Client: The target is a bacterial OsmC family protein, with this sequence: MSDIETRVSWQQGMAFEVELDGFKLTIDADPQFGGEGRGPKPKGLTLASLAGCTAMDVQAILGKMRVETTAFHVDAAAELTEEHPKRFVSATLRYYFEGEDLPLPKLRRAVMLSEERYCGVRATLAPSVDIRSEIYVNGERMPGVNEEPASTTPTPTASSAPSSAAPS

The starting minibinder is: QDTEPLMNKPGDVFFDFRGFTIIFLLERADPYYLDFKVDIMNKKGEIRYVYIRVPQGSSAEEIAEAAKEAIRNQ

The predicted pose of the binder on its target:
């Protein structure tokens, strides 16, 4: 018994149609491999899935905590290996919150709950991908849990030591 | 009103009371009882937590009271 199913069907050239959850989208290859720009490349969807899963977690949790933002988005960026298979090495999730008098502790808790309890995509990728998180409030980057306030002498950048969780 | 938990599926309960954020994280459920990890966060983001066990079918009020009792007994 399967909880989630998808069908990916060849259409033309290097383009395929994806059927998922009753929706359809086109994916295509990089131009150097015959792609014609008919849709995103598959690895981009992996990154979008990560950002989307945690964005939905955070939005729902903030609703439960009665935190209202005027805007919210998550940016994600990843690094790949140079050699084949070109897998994800690391990914950075940047959570952007805008609004008046936003309660930073609740924002951090919502992100932490997604990271540690709710985000299945993160849990799936974390054994092989170093996933880091950053929080921005009204355009300002918030310090991580162990970082010093911005009004002090800059602390050296945290080590890139292996960790499946970003600092909070 | 202040004691009513914020419902979350699948089973976690969020509760905001007088500036405290109280989160009941369901750890285990069986036919007889529910086990929660209860995170209690103040306005500064400082977290205390306790573990509670309540009977299956407990109301939000009963769960909140069990958490208060566990906190008193620490």
């Amino acid at each position: 018994m399967s909880d989630i199913e998808t069908r990916v069907s060849w259409q033309q050239g290097m383009a395929f149609e994806v059927e998922l959850d009753g929706f359809k989208l086109t994916i295509d290859a990089d131009p150097q491999f015959g792609g014609e720009g008919r849709g995103p490349k598959p690895k981009g969807l992996t990154l979008a899935s990560l950002a989307g899963c945690t964005a939905m977690d955070v939005q729902a949790i903030l609703g439960k905590m009665r935190v209202e933002t005027t805007a919210f988005h998550v940016d994600a960026a990843a690094e790949l290996t140079e050699e084949h298979p070109k897998r994800f090495v690391s990914a950075t999730l940047r959570y952007y919150f805008e609004g008046e008098d936003l309660p930073l502790p609740k924002l951090r808790r919502a992100v932490m709950l997604s990271e540690e309890r709710y985000c299945g995509v993160r849990a799936t990728l974390a054994p092989s991908v170093d996933i880091r998180s950053e929080i921005y409030v009204n355009g300002e980057r918030m310090p991580g849990v162990n970082e010093e306030p911005a009004s002090t002498t800059p602390t050296p950048t945290a080590s890139s030591a292996p960790s499946s969780a970003a600092p909070s | 009103q202040d004691t009513e938990p914020l419902m979350n599926k699948p089973g976690d309960v969020f509760f905001d009371f007088r500036g405290f954020t109280i989160i009941f994280l369901l750890e285990r459920a069986d036919p007889y009882y529910l086990d929660f990890k209860v995170d209690i966060m103040n306005k500064k983001g400082e977290i205390r937590y306790v573990y509670i066990r309540v009977p299956q079918g407990s109301s939000a009020e009963e769960i909140a009271e069990a958490a208060k009792e566990a906190i008193r007994n620490q």

Consultant: Every structure and effect on binding discussed here is computed by a prediction model, not measured.

Client: The first trial changes the binder's L to W at position 6, F to R at position 14 and L to Q at position 26. What happens?

Consultant: L6 has no lasting target contact, F14 nestles against the target's I61, K64, M65 and L113, and L26's backbone hydrogen-bonds to its R117. Predicted affinity is lower than for the parent sequence, meaning the best design so far. No reliable placement emerges. Putting charge into a greasy patch may be responsible, but no mutation is isolated.

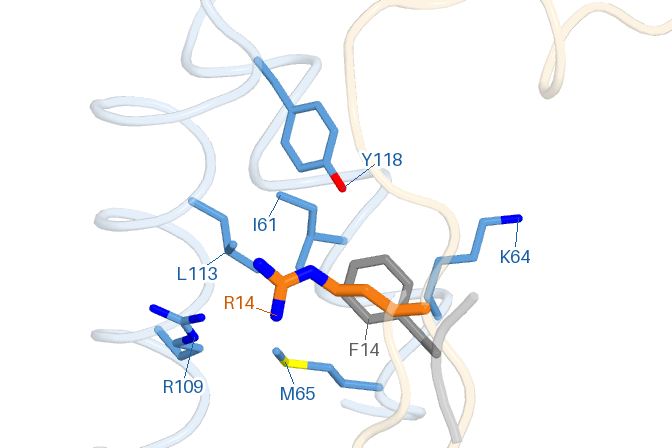
F to R at position 14, overlaid on the parent pose near I61, K64, M65 and L113, with old side chains gray, new ones orange and target residues blue. Throughout, dashed lines are the polar contacts of just the one model drawn; the text goes by what most predictions agree on, which may be fewer bonds.

Client: What about M to D at position 7?

Consultant: M7 makes no consistent target contact. The variant scores level with the parent sequence. D7 only grazes the target's K64, probably too little to matter.

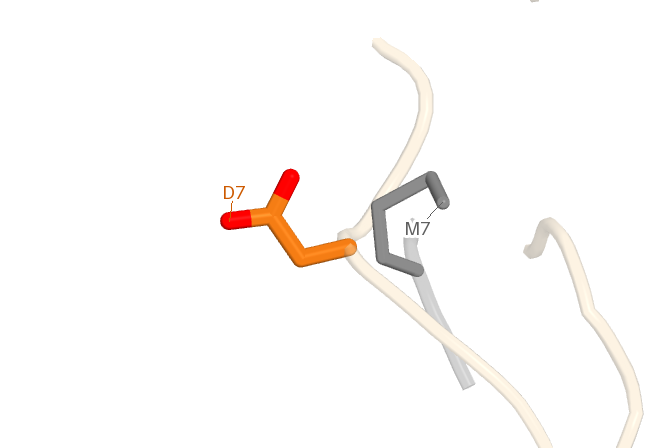
M to D at position 7, with no target residue close enough to draw.

Client: And A to S at position 29?

Consultant: A29 also lacks a stable contact. Predicted affinity is essentially unchanged. The binder shifts, but S29 finds no lasting partner either.

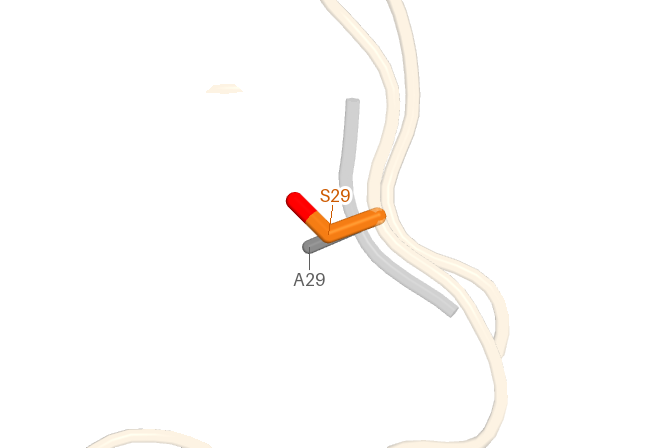
A to S at position 29, with no target residue close enough to draw.

Client: Suppose we combine I to V at position 23, L to A at position 25 and K to R at position 43?

Consultant: I23 rests on the target's R109 and L113, L25 on its L113 and R117, and K43 brushes its P105. This variant is predicted to bind more weakly, and its placement is uncertain. Two smaller side chains may leave L113 poorly covered, though the mutations cannot be separated.

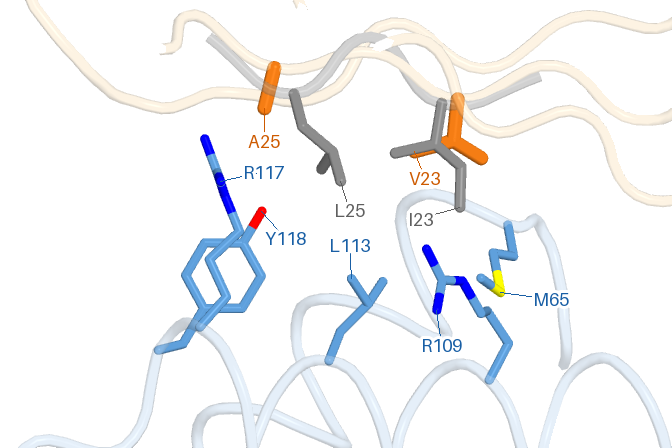
I to V at position 23 and L to A at position 25, overlaid near target R109, L113 and R117.

Client: How about F to Y at position 14, I to M at position 23 and D to L at position 39?

Consultant: F14 and I23 share the target's L113, while D39 forms a salt bridge with its R109. The combination scores below the parent sequence, with no dependable pose. An added hydroxyl, altered packing or the removed charge could each contribute.

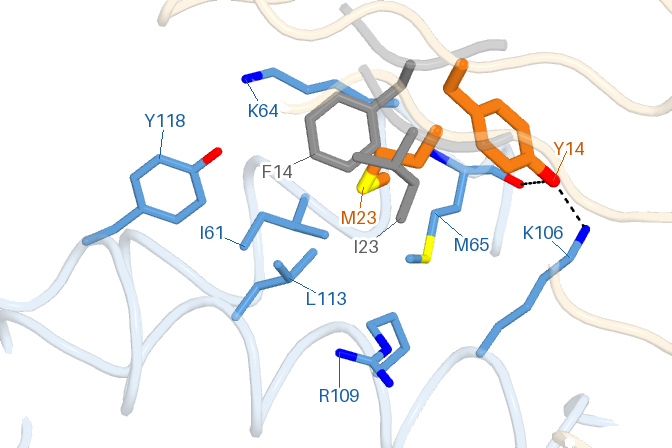
F to Y at position 14 and I to M at position 23, near target M65, R109 and L113.

Client: What does I to K at position 23 do alone?

Consultant: It replaces the branched hydrocarbon lying against the target's R109 and L113. Predicted affinity is lower, and the model cannot place the binder with confidence. Lysine's charge probably suits neither the greasy leucine nor the positive arginine.

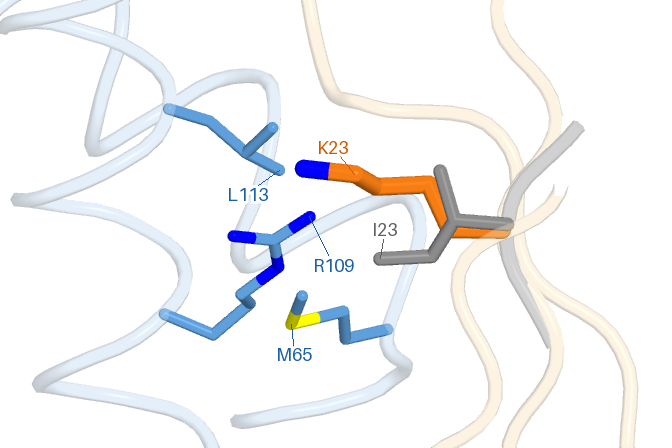
I to K at position 23, overlaid near target M65, R109 and L113.

Client: And T to Q at position 21?

Consultant: T21 just skims the target's K106. The variant is predicted to bind about as tightly as the parent sequence, which stays. The pose moves and Q21 reaches the target's M65, apparently for no net gain.

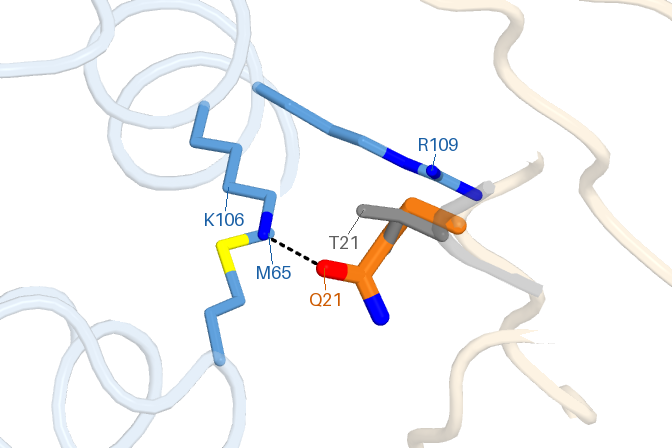
T to Q at position 21, near target M65, K106 and R109.

Client: What comes of L to R at position 6?

Consultant: L6, in the first strand, has no steady partner on the target. The variant is predicted to bind far more tightly and becomes the parent sequence. R6 hydrogen-bonds to the backbone of the target's G63 and lies along K64 and R66, despite R66's like charge. The binder's T3 and E4 now engage R66, and its N8 hydrogen-bonds to K64. Arginine's long reach may anchor this whole segment.

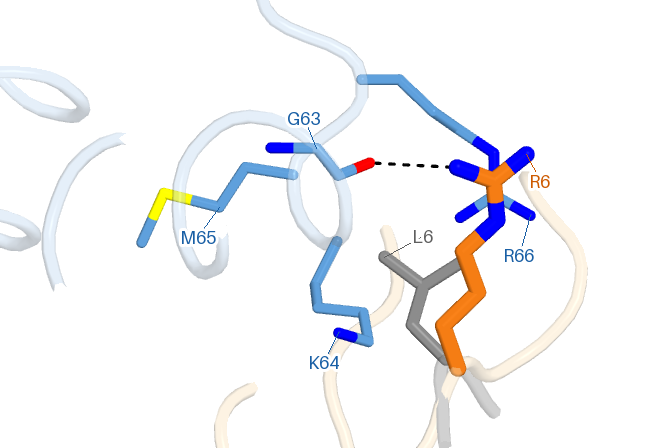
L to R at position 6, near target G63, K64 and R66.

Client: Next is P to Y at position 10. How does it fare?

Consultant: P10 sits in a loop against the target's Y118. The variant scores far above the parent sequence, so this mutation is carried forward too. Y10 also leans on Y118. The binder's M7 gains a backbone hydrogen bond to the target's K64, while N8 lets go of K64 and F14 of the target's I61. A broader ring or a freer backbone could help, but the contacts do not settle which.

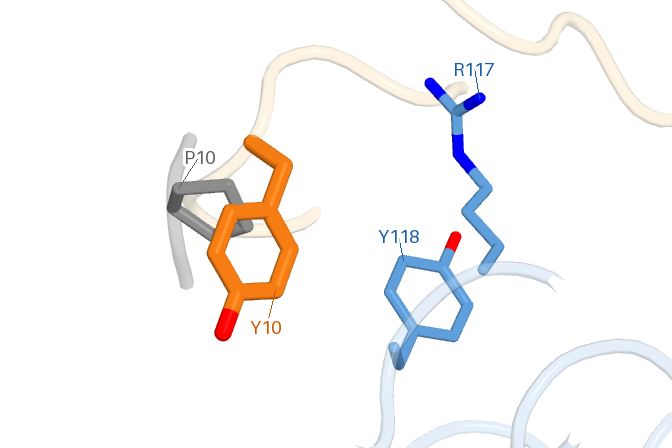
P to Y at position 10, near target R117 and Y118.

Client: What about D to E at position 39?

Consultant: D39 pairs with the target's R109. Predicted affinity hardly moves, so the parent sequence stays. E39 keeps the salt bridge, and the binder's F14 picks up contact with the target's L113. Either acid seems to reach.

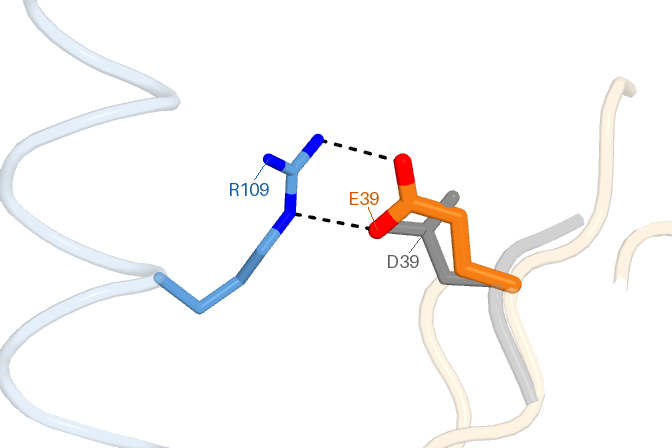
D to E at position 39, beside target R109.

Client: And D to E at position 39 together with F to A at position 24 and Q to K at position 56?

Consultant: D39 has that salt bridge, while F24 and Q56 have no regular target contacts. Predicted affinity is higher, and all three mutations enter the parent sequence. E39 still pairs with the target's R109, and A24 and K56 gain no lasting partners, so the contacts do not explain the result. E39 alone made no clear difference, which suggests the others contribute, perhaps indirectly.

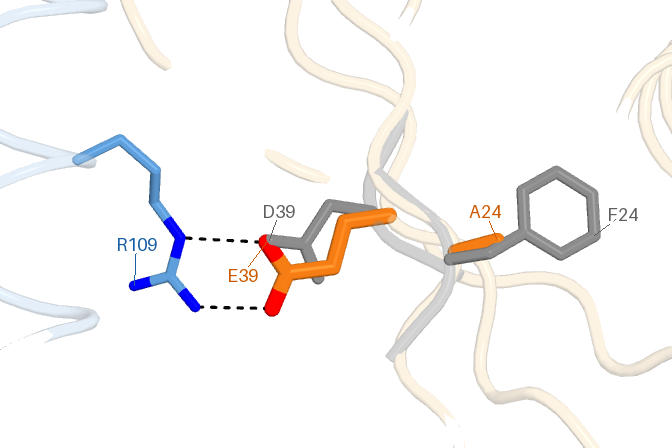
D to E at position 39 and F to A at position 24, with target R109.

Client: What happens with T to D at position 3?

Consultant: T3 rests against the target's R66 and hydrogen-bonds to it. The variant is predicted to bind more weakly. D3 makes a salt bridge with R66, but the binder's R6, F14 and I23 lose contacts with the target's G63, M65 and L113, respectively. Those losses may outweigh the new charge pair.

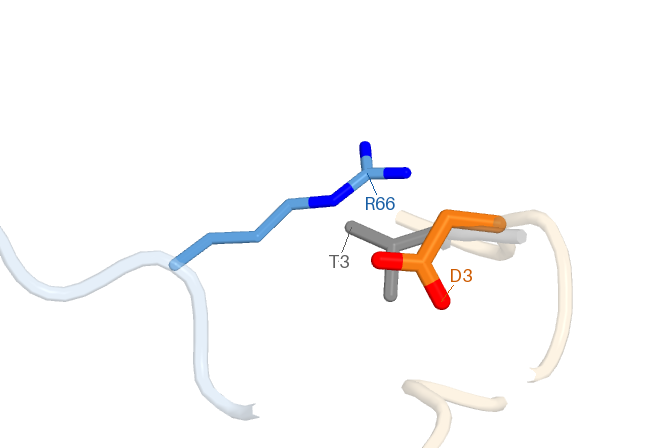
T to D at position 3, beside target R66.

Client: How about T to Q at position 3, D to E at position 16 and E to Y at position 39?

Consultant: T3 hydrogen-bonds to the target's R66, while D16 and E39 form salt bridges with its K106 and R109. Predicted affinity is much lower. The binder repositions, and although E16 keeps its bridge, Q3 touches R66 without the hydrogen bond and Y39 scarcely reaches R109. Losing two polar links is a plausible cause, with the blame unresolved.

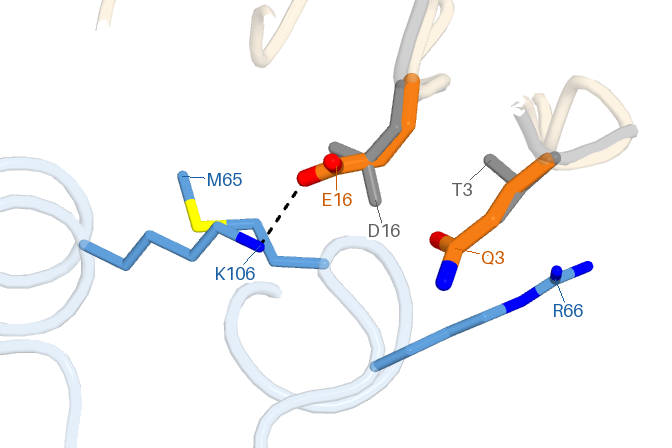
T to Q at position 3 and D to E at position 16, near target R66 and K106.

Client: And N to K at position 8?

Consultant: In the parent sequence, N8 hydrogen-bonds to the target's Y118. The variant scores far below it. K8 lies against the target's I61, K64 and Y118, and the binder's F14 regains I61, but the hydrogen bond is gone. Extra contact apparently cannot replace it.

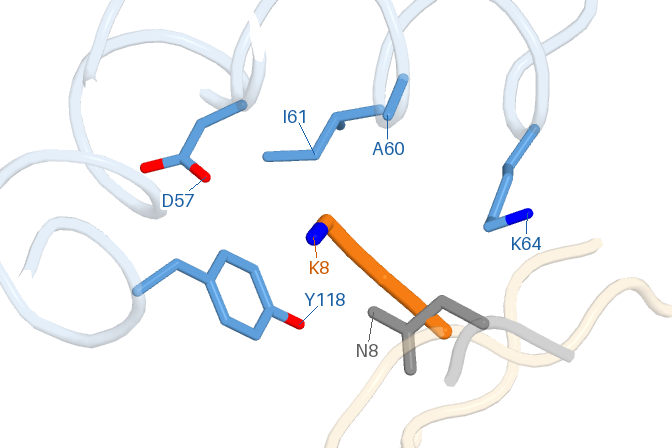
N to K at position 8, near target I61, K64 and Y118.

Client: What about N to R at position 8?

Consultant: This replaces the same hydrogen-bonding amide. The variant is predicted to bind much more weakly. R8 forms a salt bridge with the target's D57 and touches Y118, and F14 again reaches I61. Both long, positive replacements lose the hydrogen bond, suggesting that a compact, neutral group fits better here.

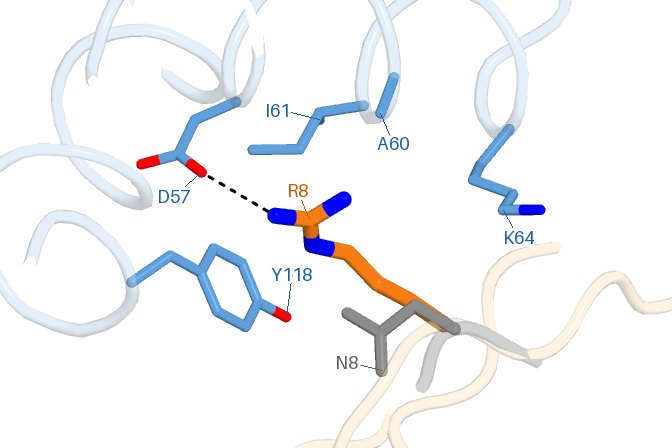
N to R at position 8, near target D57 and Y118.

Client: What follows from T to A at position 3, M to A at position 7 and L to E at position 25?

Consultant: T3 hydrogen-bonds to the target's R66, M7's backbone to its K64, and L25 covers its L113 and R117. Predicted affinity is far lower, with no trustworthy pose. Removing the hydroxyl or placing an acid against L113 could be costly, though neither is tested alone.

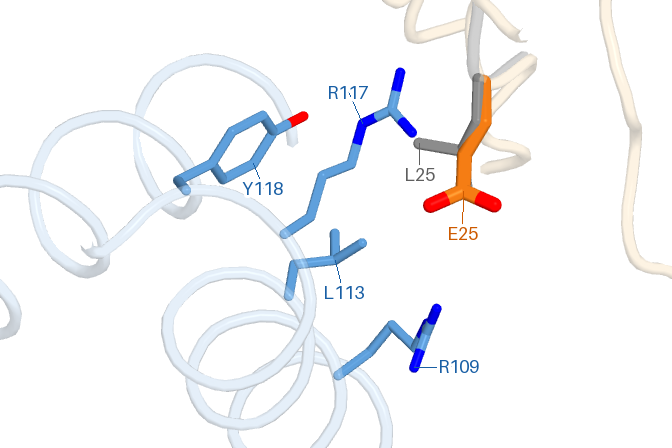
L to E at position 25, overlaid near target L113 and R117.

Client: Which design is best overall?

Consultant: The one carrying R6, Y10, A24, E39 and K56. It is predicted to bind far more tightly than the starting design, with a confidently modelled interface. Its sequence is: QDTEPRMNKYGDVFFDFRGFTIIALLERADPYYLDFKVEIMNKKGEIRYVYIRVPKGSSAEEIAEAAKEAIRNQ

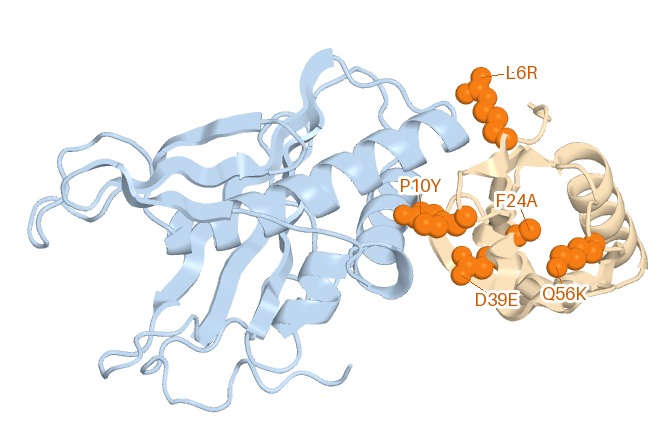
The final complex, with the target pale blue, the binder pale orange and side chains that differ from the start as orange spheres.

Client: So what does this target want from a binder?

Consultant: The predictions favor a hydrophobic core, with the binder's F14, I23 and L25 covering the target's M65 and L113, and M41 and I47 lying along its R109. Around that core, acids at binder positions 12, 16 and 39 meet the target's R117, K106 and R109, and either D or E serves at 39.

The largest predicted gains come from R6, which reaches the target's G63 backbone, and Y10, which rests on its Y118. The predictions also favor keeping the small hydrogen-bonding side chains T3, for the target's R66, and N8, for its Y118.

They argue against lysine at position 23, long positive residues at position 8 and, less certainly, charging or shrinking the rest of the core. A new salt bridge is not enough in itself: those at positions 3 and 8 come with lost hydrogen bonds and lower predicted affinity.